# Sequence changes in a nanobody modelled against a bacterial ABM domain-containing protein

The target was a bacterial ABM domain-containing protein.

Target sequence: MIARMWRGIATQERANEYVKHLQHSVFPELRQIDGFKGVYLLRRNSSEDIEFLVLTLWESMDAIRKFAGENPEVAVVAPTARALFREYDAEVKHFEIVLNL

Starting nanobody, numbered sequentially rather than by antibody convention: QVQLQESGGGLVQAGGSLRLSCAAAGRILSTYNMGWFRQAPGKEREFVGTMLRSTGSTYYADSVKGRFIISRDNAKNTVYLQMNSLKPEDTAVYYCAAYKDLSPGVDYKIYWGQGTQVTVSS

Structure prediction before any mutation:
């Protein structure tokens, strides 16, 4: 099983809009993809910014490629996400899950 | 297929207004986020603004904030770009765009309309 990890920094003003966007537009579509296993949306507050860490769980890298294409490590950020984030990772990291309790 | 058709472009004097329309047949408005881009001669296509499908919230490039307004009419399957206080630097071909935002780092396919010319004379 593979964890796919991406990080972005939103302003306080836009953080709730990002959560709503994921909940209403993104997660329902992710659930329809063969090999998708789950998602955790993590948030860390600071005085000026909110850091989001989006952790998706997948059966395999092949399942991820059906979703992200041939270059899954390149973060492709749509206009709506660009509008919500002050900054975000240009690359996406993938991890083999070796233990799950 | 996603098919988008822009209309409403033309020649307008500086300080004037135009409203662009994007006809988006079928279930496009219920399926995709909608956006507007523009391309001036010799320049790269640039983001103008977008509307989130889920909330209807709008976001704009700094160069057009306060002057441009995106709206939609679900009954007519149409998205609009109201352009006010137009400047010569707004001269460009304007493109309607439909896209799914599965970010972070997921769906990146953008469907483009054919474009409509807007010319702002000084």
């Amino acid at each position: 099983m593979i964890a796919r990890m991406w990080r972005g920094i939103a302003t306080q003003e836009r953080a709730n809009e990002y959560v709503k966007h994921l909940q209403h537009s993104v997660f329902p579509e992710l659930r329809q993809i063969d090999g998708f296993k789950g998602v955790y949306l993590l948030r860390r507050n600071s005085s000026e910014d909110i850091e989001f860490l989006v952790l998706t769980l997948w059966e395999s890298m092949d399942a991820i490629r059906k979703f992200a294409g041939e270059n899954p490590e390149v973060a492709v950020v749509a206009p709506t996400a660009r509008a919500l984030f002050r900054e975000y990772d240009a690359e996406v990291k993938h991890f083999e899950i070796v233990l799950n309790l | 297929q996603v098919q988008l058709q822009e209309s409403g472009g033309g020649l307008v004097q500086a300080g004037g207004s135009l409203r662009l329309s994007c006809a988006a047949a079928g279930r496009i408005l219920s399926t995709y986020n909608m956006g507007w881009f523009r391309q001036a001669p010799g320049k790269e296509r640039e983001f103008v603004g977008t509307m989130l499908r889920s909330t209807g919230s709008t976001y704009y490039a700094d160069s057009v904030k306060g002057r441009f307004i995106i709206s939609r009419d679900n009954a007519k399957n149409t998205v609009y770009l109201q352009m006010n206080s137009l400047k010569p630097e707004d001269t460009a071909v304007y493109y309607c765009a439909a896209y799914k935002d599965l970010s972070p780092g997921v769906d990146y396919k953008i469907y483009w309309g054919q474009g409509t010319q807007v010319t702002v004379s000084s």

All structures and binding outcomes described here came from computation, not experiment.

## Trial 1

The starting binder received S54T in CDR2 and D101E, L102Y and Y108I in CDR3. On the target, S54 had hydrogen-bonded to S25, and D101 to H21, T80 and the A81 backbone; L102 had touched V26, E29 and F67, and Y108 had touched V76. Predicted to bind more tightly, the variant became the incumbent.

Binder E101 kept the H21 and T80 bonds and reached target V26. T54 met target H24, Y102 met I33, and I108 added A78. The unchanged binder P104 traded target W6 for L22, V26 and F27. Better hydrophobic seating of CDR3 may have helped, but no single change could be credited.

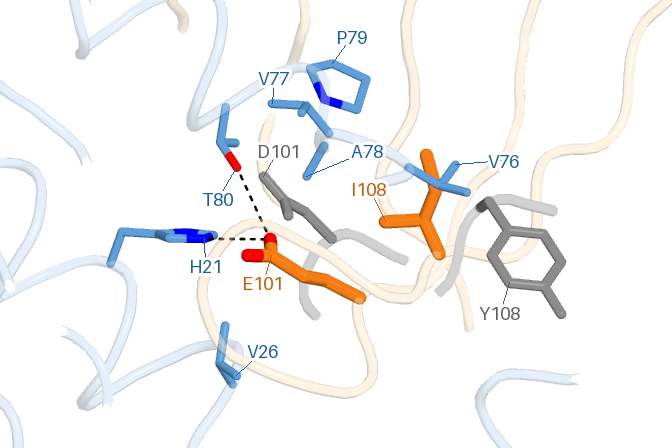
D101E and Y108I near target H21, V26, V76, A78 and T80, with old side chains gray, new ones orange and target residues blue. Here and below, any dashes link polar atoms that lie close in one sampled model; the description keeps to bonds found in a majority of the models.

## Trial 2

I108G removed a CDR3 side chain that had rested on target V76 and A78. Modelled in complex, the variant seemed about equally strong, and the incumbent stayed. Glycine only grazed V76, suggesting that the isoleucine contacts had contributed little.

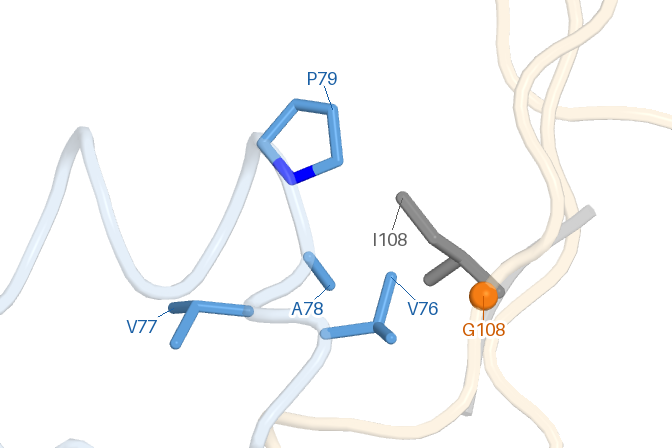
I108G near target V76, V77, A78 and P79.

## Trial 3

D107I replaced a CDR3 aspartate that had formed a salt bridge with target R4, touched F67 and shared a backbone hydrogen bond with V76. The change made a better predicted binder and was carried forward.

Isoleucine preserved the backbone bond and lay against target V76 and A78, while binder I108 shifted to target F67. Nonpolar contact here apparently outweighed the salt bridge.

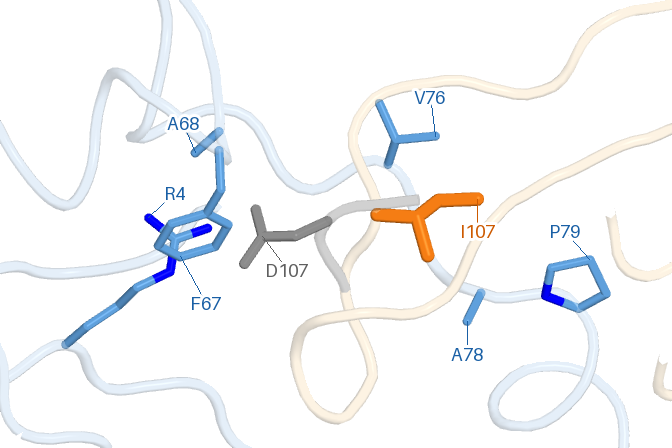
D107I near target R4, F67, V76 and A78.

## Trial 4

Y59W in CDR2 accompanied Y102R in CDR3. Y59 had contacted target T80 and L84, and Y102 target E29 and I33. The pair gave a computed gain in affinity, and both changes were kept.

The larger tryptophan ring added target H21 and A83, while arginine retained tyrosine's partners. Broader coverage of the helices or positive charge near E29 could have been responsible.

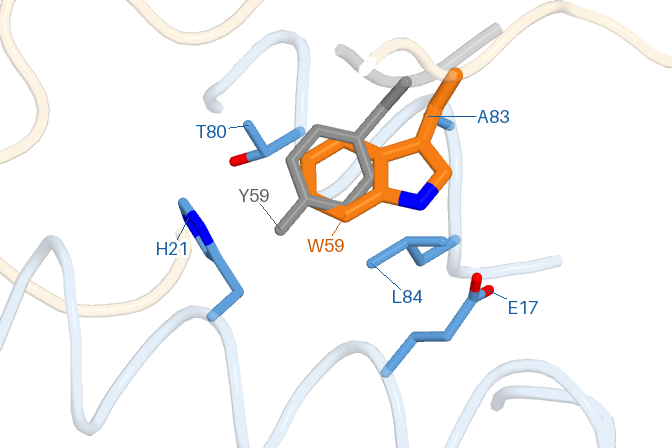
Y59W near target H21, T80, A83 and L84.

## Trial 5

V106E altered a CDR3 valine nestled against target W6, A75 and V92. The binder's predicted grip loosened greatly, and the change was discarded. Glutamate exchanged those contacts for a salt bridge with target R4, probably poor compensation for leaving a hydrophobic patch.

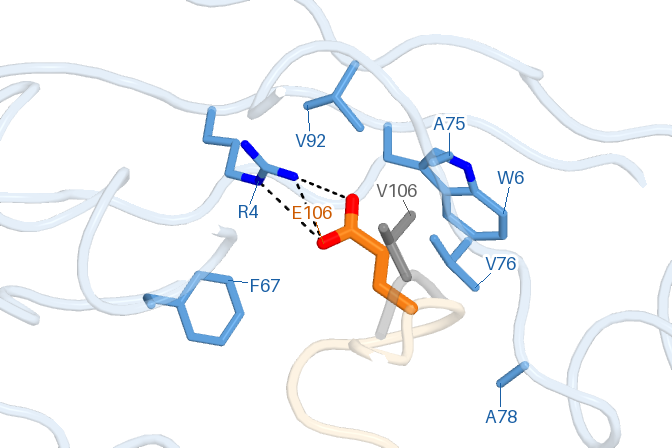
V106E near target R4, W6, A75 and V92.

## Trial 6

L52R replaced a CDR2 leucine lying against target H21. The variant was expected to bind far less tightly than the incumbent and was dropped. Its position on the target was uncertain, so contacts could not explain the loss.

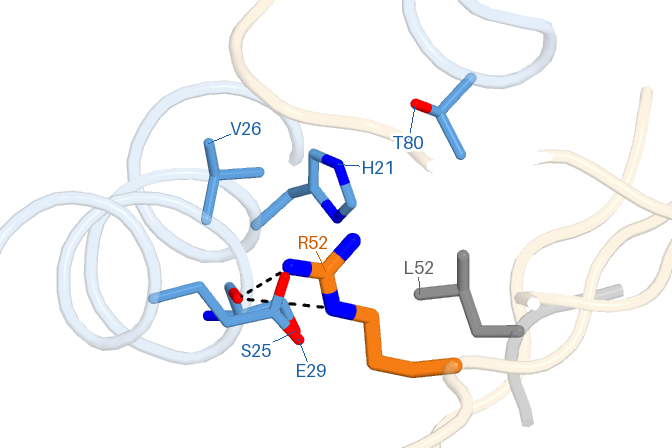
L52R near target H21, S25 and E29.

## Trial 7

E101Y replaced the CDR3 glutamate that had hydrogen-bonded to target H21 and T80 and touched V26 and A78. The modelled variant appeared much weaker and was rejected. No reliable binding arrangement emerged, though a bulky ring plausibly could not reproduce the carboxylate's bonds.

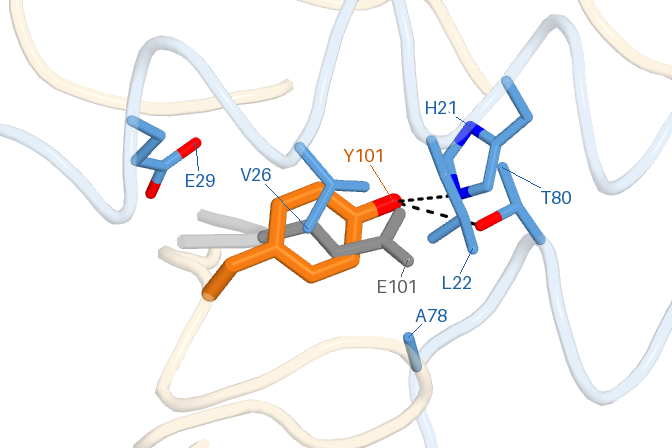
E101Y near target H21, V26, A78 and T80.

## Trial 8

I107P changed the CDR3 residue that had bonded to the target V76 backbone and contacted A78. Relative to the incumbent, it made a far poorer predicted binder and was not kept. The complex could not be modelled with confidence. Proline lacks an amide hydrogen and restricts the chain, so it may have disrupted the backbone pairing.

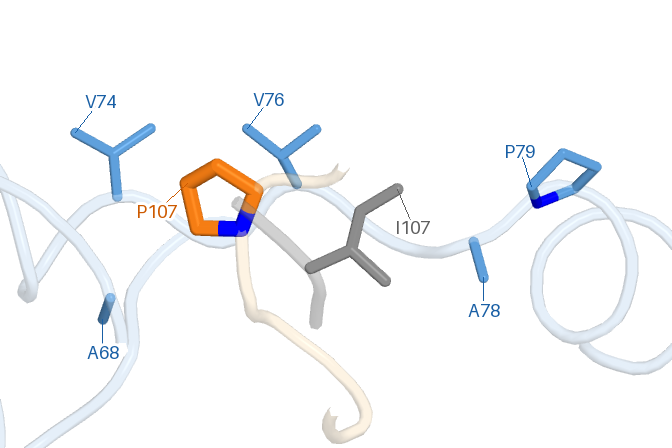
I107P near target V76, A78 and P79.

## Trial 9

Y99K and K109H were combined in CDR3, where Y99 had leaned on target P79 and K109 had brushed V76. Computed affinity fell sharply, and the incumbent stood. Without a dependable placement, the loss could not be traced to either change.

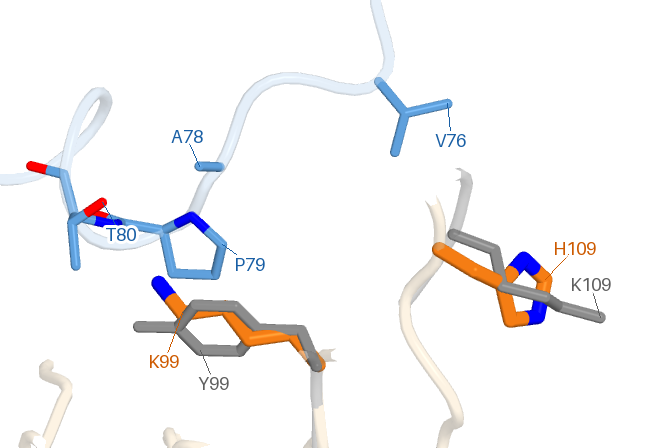
Y99K and K109H, overlaid on the earlier design's pose, near target V76 and P79.

## Trial 10

CDR3 received G105F and I107Y. The G105 backbone had bonded to target Y18 and A78, and I107 had contacted target V76 and A78. The modelled grip slackened considerably, and neither change was retained.

The backbone bonds survived, and phenylalanine reached hydrophobic target residues including W6, L41, F52 and F85. Tyrosine lost A78, however, and binder D62 lost its salt bridge with target R14. Extra bulk may have shifted the binder despite the added contacts.

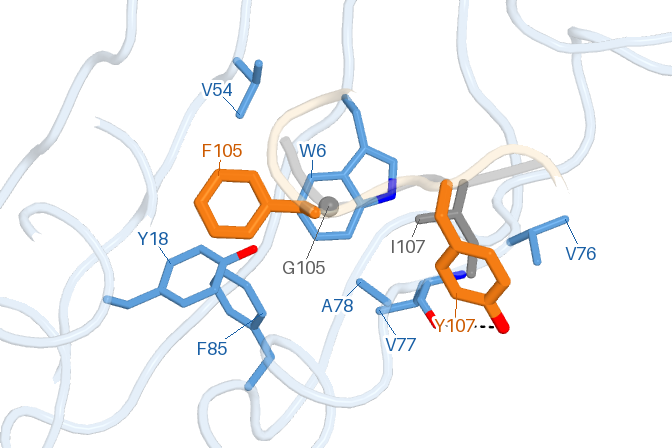
G105F and I107Y near target W6, Y18, V76, A78 and F85.

## Trial 11

R102L restored the original CDR3 leucine where arginine had touched target E29 and I33. Taken alone, it was predicted to weaken binding greatly, so arginine stayed.

Leucine kept both partners and added target F67, but binder F37, W59 and D62 lost target R82, H21 and R14, respectively. Arginine may better complement the acidic E29, although no salt bridge between them was seen.

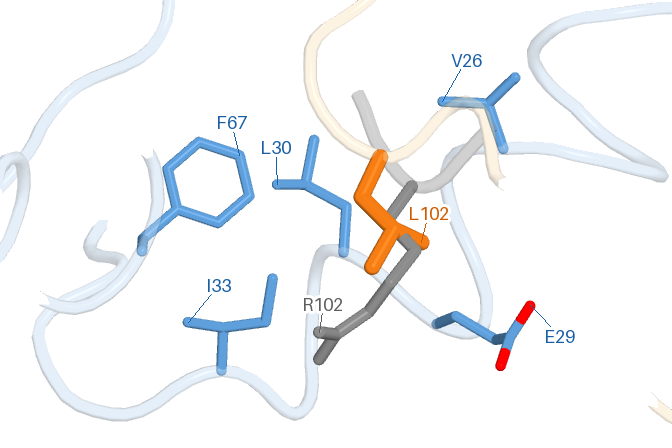
R102L near target E29, I33 and F67.

## Trial 12

I108R replaced the CDR3 isoleucine then resting on target F67. In the modelled complex the variant seemed a stronger binder, and it became the incumbent. Arginine hydrogen-bonded to the target K66 backbone, a polar contact unavailable to isoleucine and a likely source of the gain.

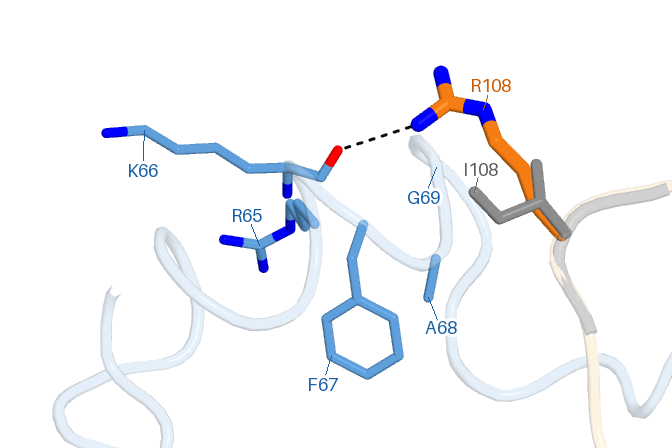
I108R near target K66, F67 and A68.

## Trial 13

I28T, W59Y, R102L and I110L spanned all three CDRs. I28 had no stable partner. On the target, W59 had bonded to E17 and covered H21, T80, A83 and L84, R102 had touched I33, and I110 had touched V76 and P79. Together the changes made a much poorer predicted binder and were discarded.

Y59 contacted only target E17 and L84, L102 made glancing contacts, and L110 disengaged. R102L, already costly alone, probably contributed.

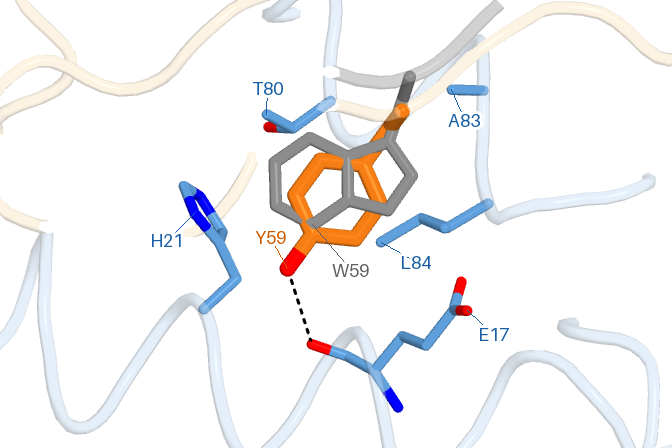
W59Y near target E17, H21, T80, A83 and L84.

## Trial 14

L52Y and T55V in CDR2 joined P104G and R108K in CDR3. On the target, L52 had met H21, T55 had skimmed S25, P104 had sat among L22, V26, F27, L30 and V54, and R108 had bonded to K66. A large loss in computed affinity left the incumbent in place.

No trustworthy pose was obtained. Losing proline's hydrophobic ring and rigidity was one possible cause, but it was not isolated.

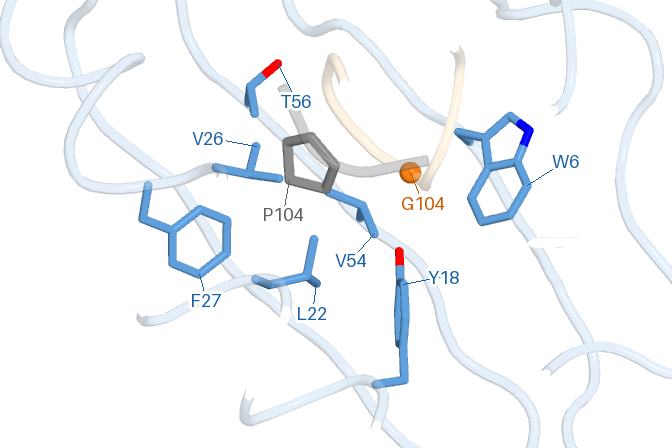
P104G near target L22, V26, F27 and V54.

## Trial 15

G105P and I110V altered CDR3, where G105 had bonded to target Y18 and A78, and I110 had contacted target V76 and P79. The predicted hold became much looser, and the pair was dropped.

Proline touched target W6 and A81 and kept the A78 bond but lost Y18, while valine scarcely reached V76. Either deficit could have mattered.

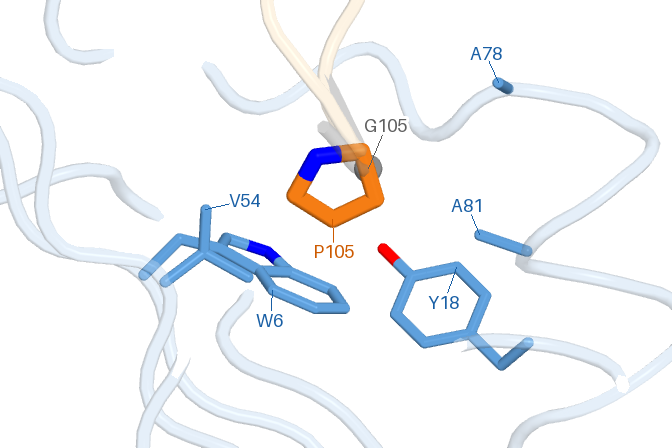
G105P near target W6, Y18, A78 and A81.

## Trial 16

W59Y, R102L, I107D and K109P were introduced together. On the target, W59 had spanned E17, H21, T80, A83 and L84, R102 had met I33, I107 had covered V76 and A78, and K109 had grazed V76. The variant was expected to bind far less tightly and was rejected.

Y59 lost target H21 and A83, L102 moved to F67, D107 kept its backbone bond and A78 contact, and P109 had no lasting partner. Binder E101 also lost target T80. The reversions at 102 and 107 were plausible causes, given trials 11 and 3.

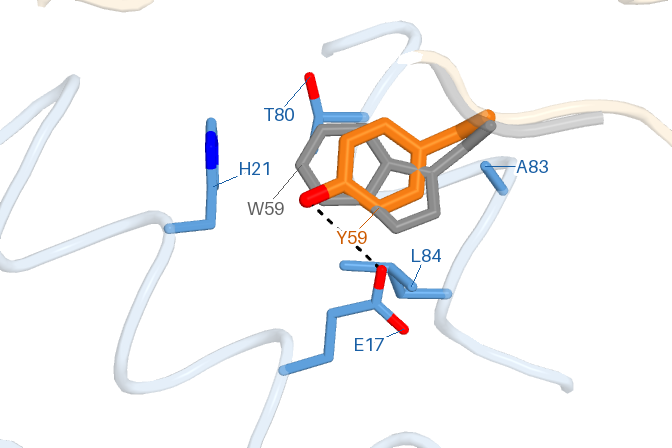
W59Y beside target E17, H21, T80, A83 and L84.

## Trial 17

Y99T and V106L changed CDR3, where Y99 had touched target P79, and V106 target W6, A75 and V92. The modelled variant seemed a far weaker binder and was set aside.

Threonine kept P79, whereas leucine lost V92, and binder R102 moved from target I33 to F67. Leucine may have fitted the patch poorly, although losing the tyrosine ring could also have mattered.

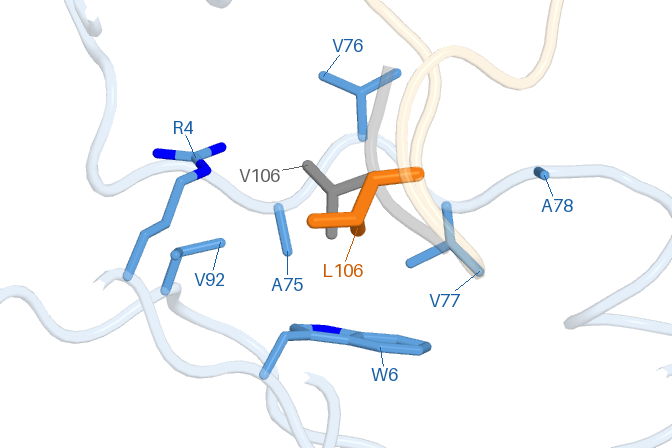
V106L near target W6, A75 and V92.

## Trial 18

I28T changed a CDR1 residue with no persistent target contact. It made a roughly equivalent predicted binder, and the incumbent remained. Threonine likewise stayed off the target. Binder W59 lost its bond to target E17, suggesting that this bond was dispensable.

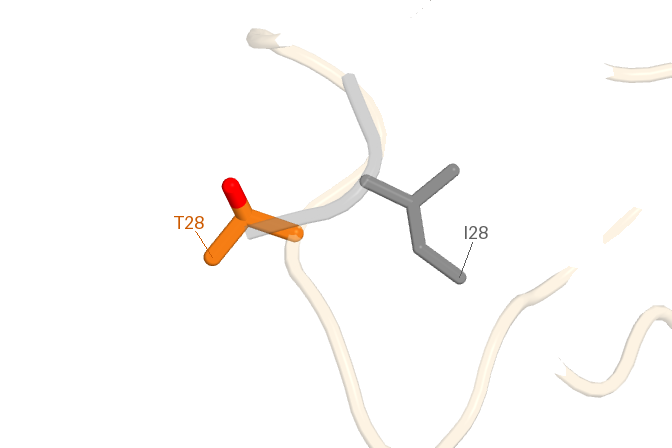
I28T, with no target residue close enough to be drawn.

## Trial 19

I107D and R108G were paired in CDR3. I107 had lain against target V76 and A78, and R108 had bonded to the target K66 backbone. Computed affinity dropped steeply, and neither change was kept.

Aspartate retained only the V76 backbone bond, and glycine lost K66. The pair probably undid the gains of trials 3 and 12.

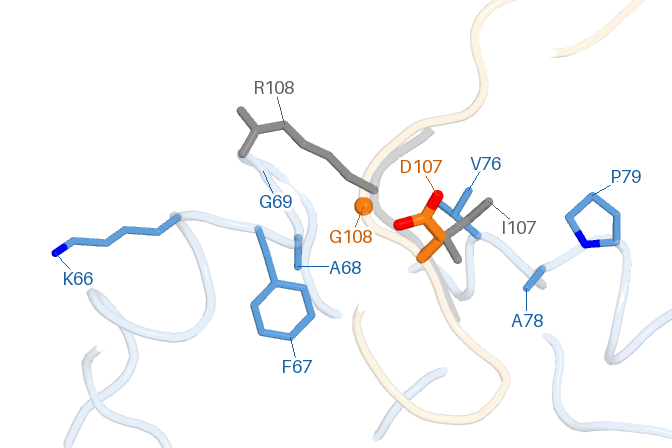
I107D and R108G near target K66, V76 and A78.

## Resulting design

The best design came from trial 12 and carried S54T, Y59W, D101E, L102R, D107I and Y108R. It was predicted to bind far better than the start, with a confidently modelled interface.

Final sequence: QVQLQESGGGLVQAGGSLRLSCAAAGRILSTYNMGWFRQAPGKEREFVGTMLRTTGSTWYADSVKGRFIISRDNAKNTVYLQMNSLKPEDTAVYYCAAYKERSPGVIRKIYWGQGTQVTVSS

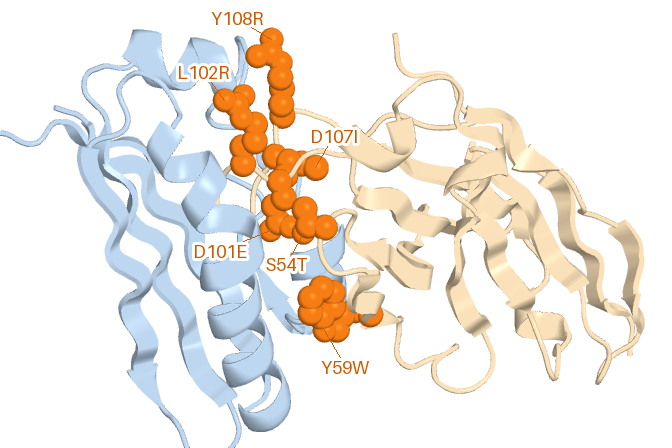
The final complex, with the target pale blue, the binder pale orange and side chains that differ from the start as orange spheres.

## What the target wants from a binder

The predictions favored a CDR3 that combined compact hydrophobic residues with backbone pairing: P104 against target L22, V26 and F27, G105 bonded to Y18 and A78, V106 against W6, A75 and V92, and I107 along V76. Polar side chains flanked this core, with glutamate at binder 101 bonding to target H21 and T80, arginine at 102 beside target I33, and arginine at 108 reaching the target K66 backbone. In CDR2, the favored design placed leucine at 52 against target H21 and a broad aromatic ring at 59 across target H21, T80, A83 and L84.

The predictions disfavored acidic residues at binder 106 or 107, even with a salt bridge to target R4, as well as proline at 107, arginine at 52, tyrosine at 101 and leucine at 102. Replacing binder Y99, P104, G105 or I110 also fared poorly, but was tried only alongside other changes, so the individual requirements of those positions remained uncertain.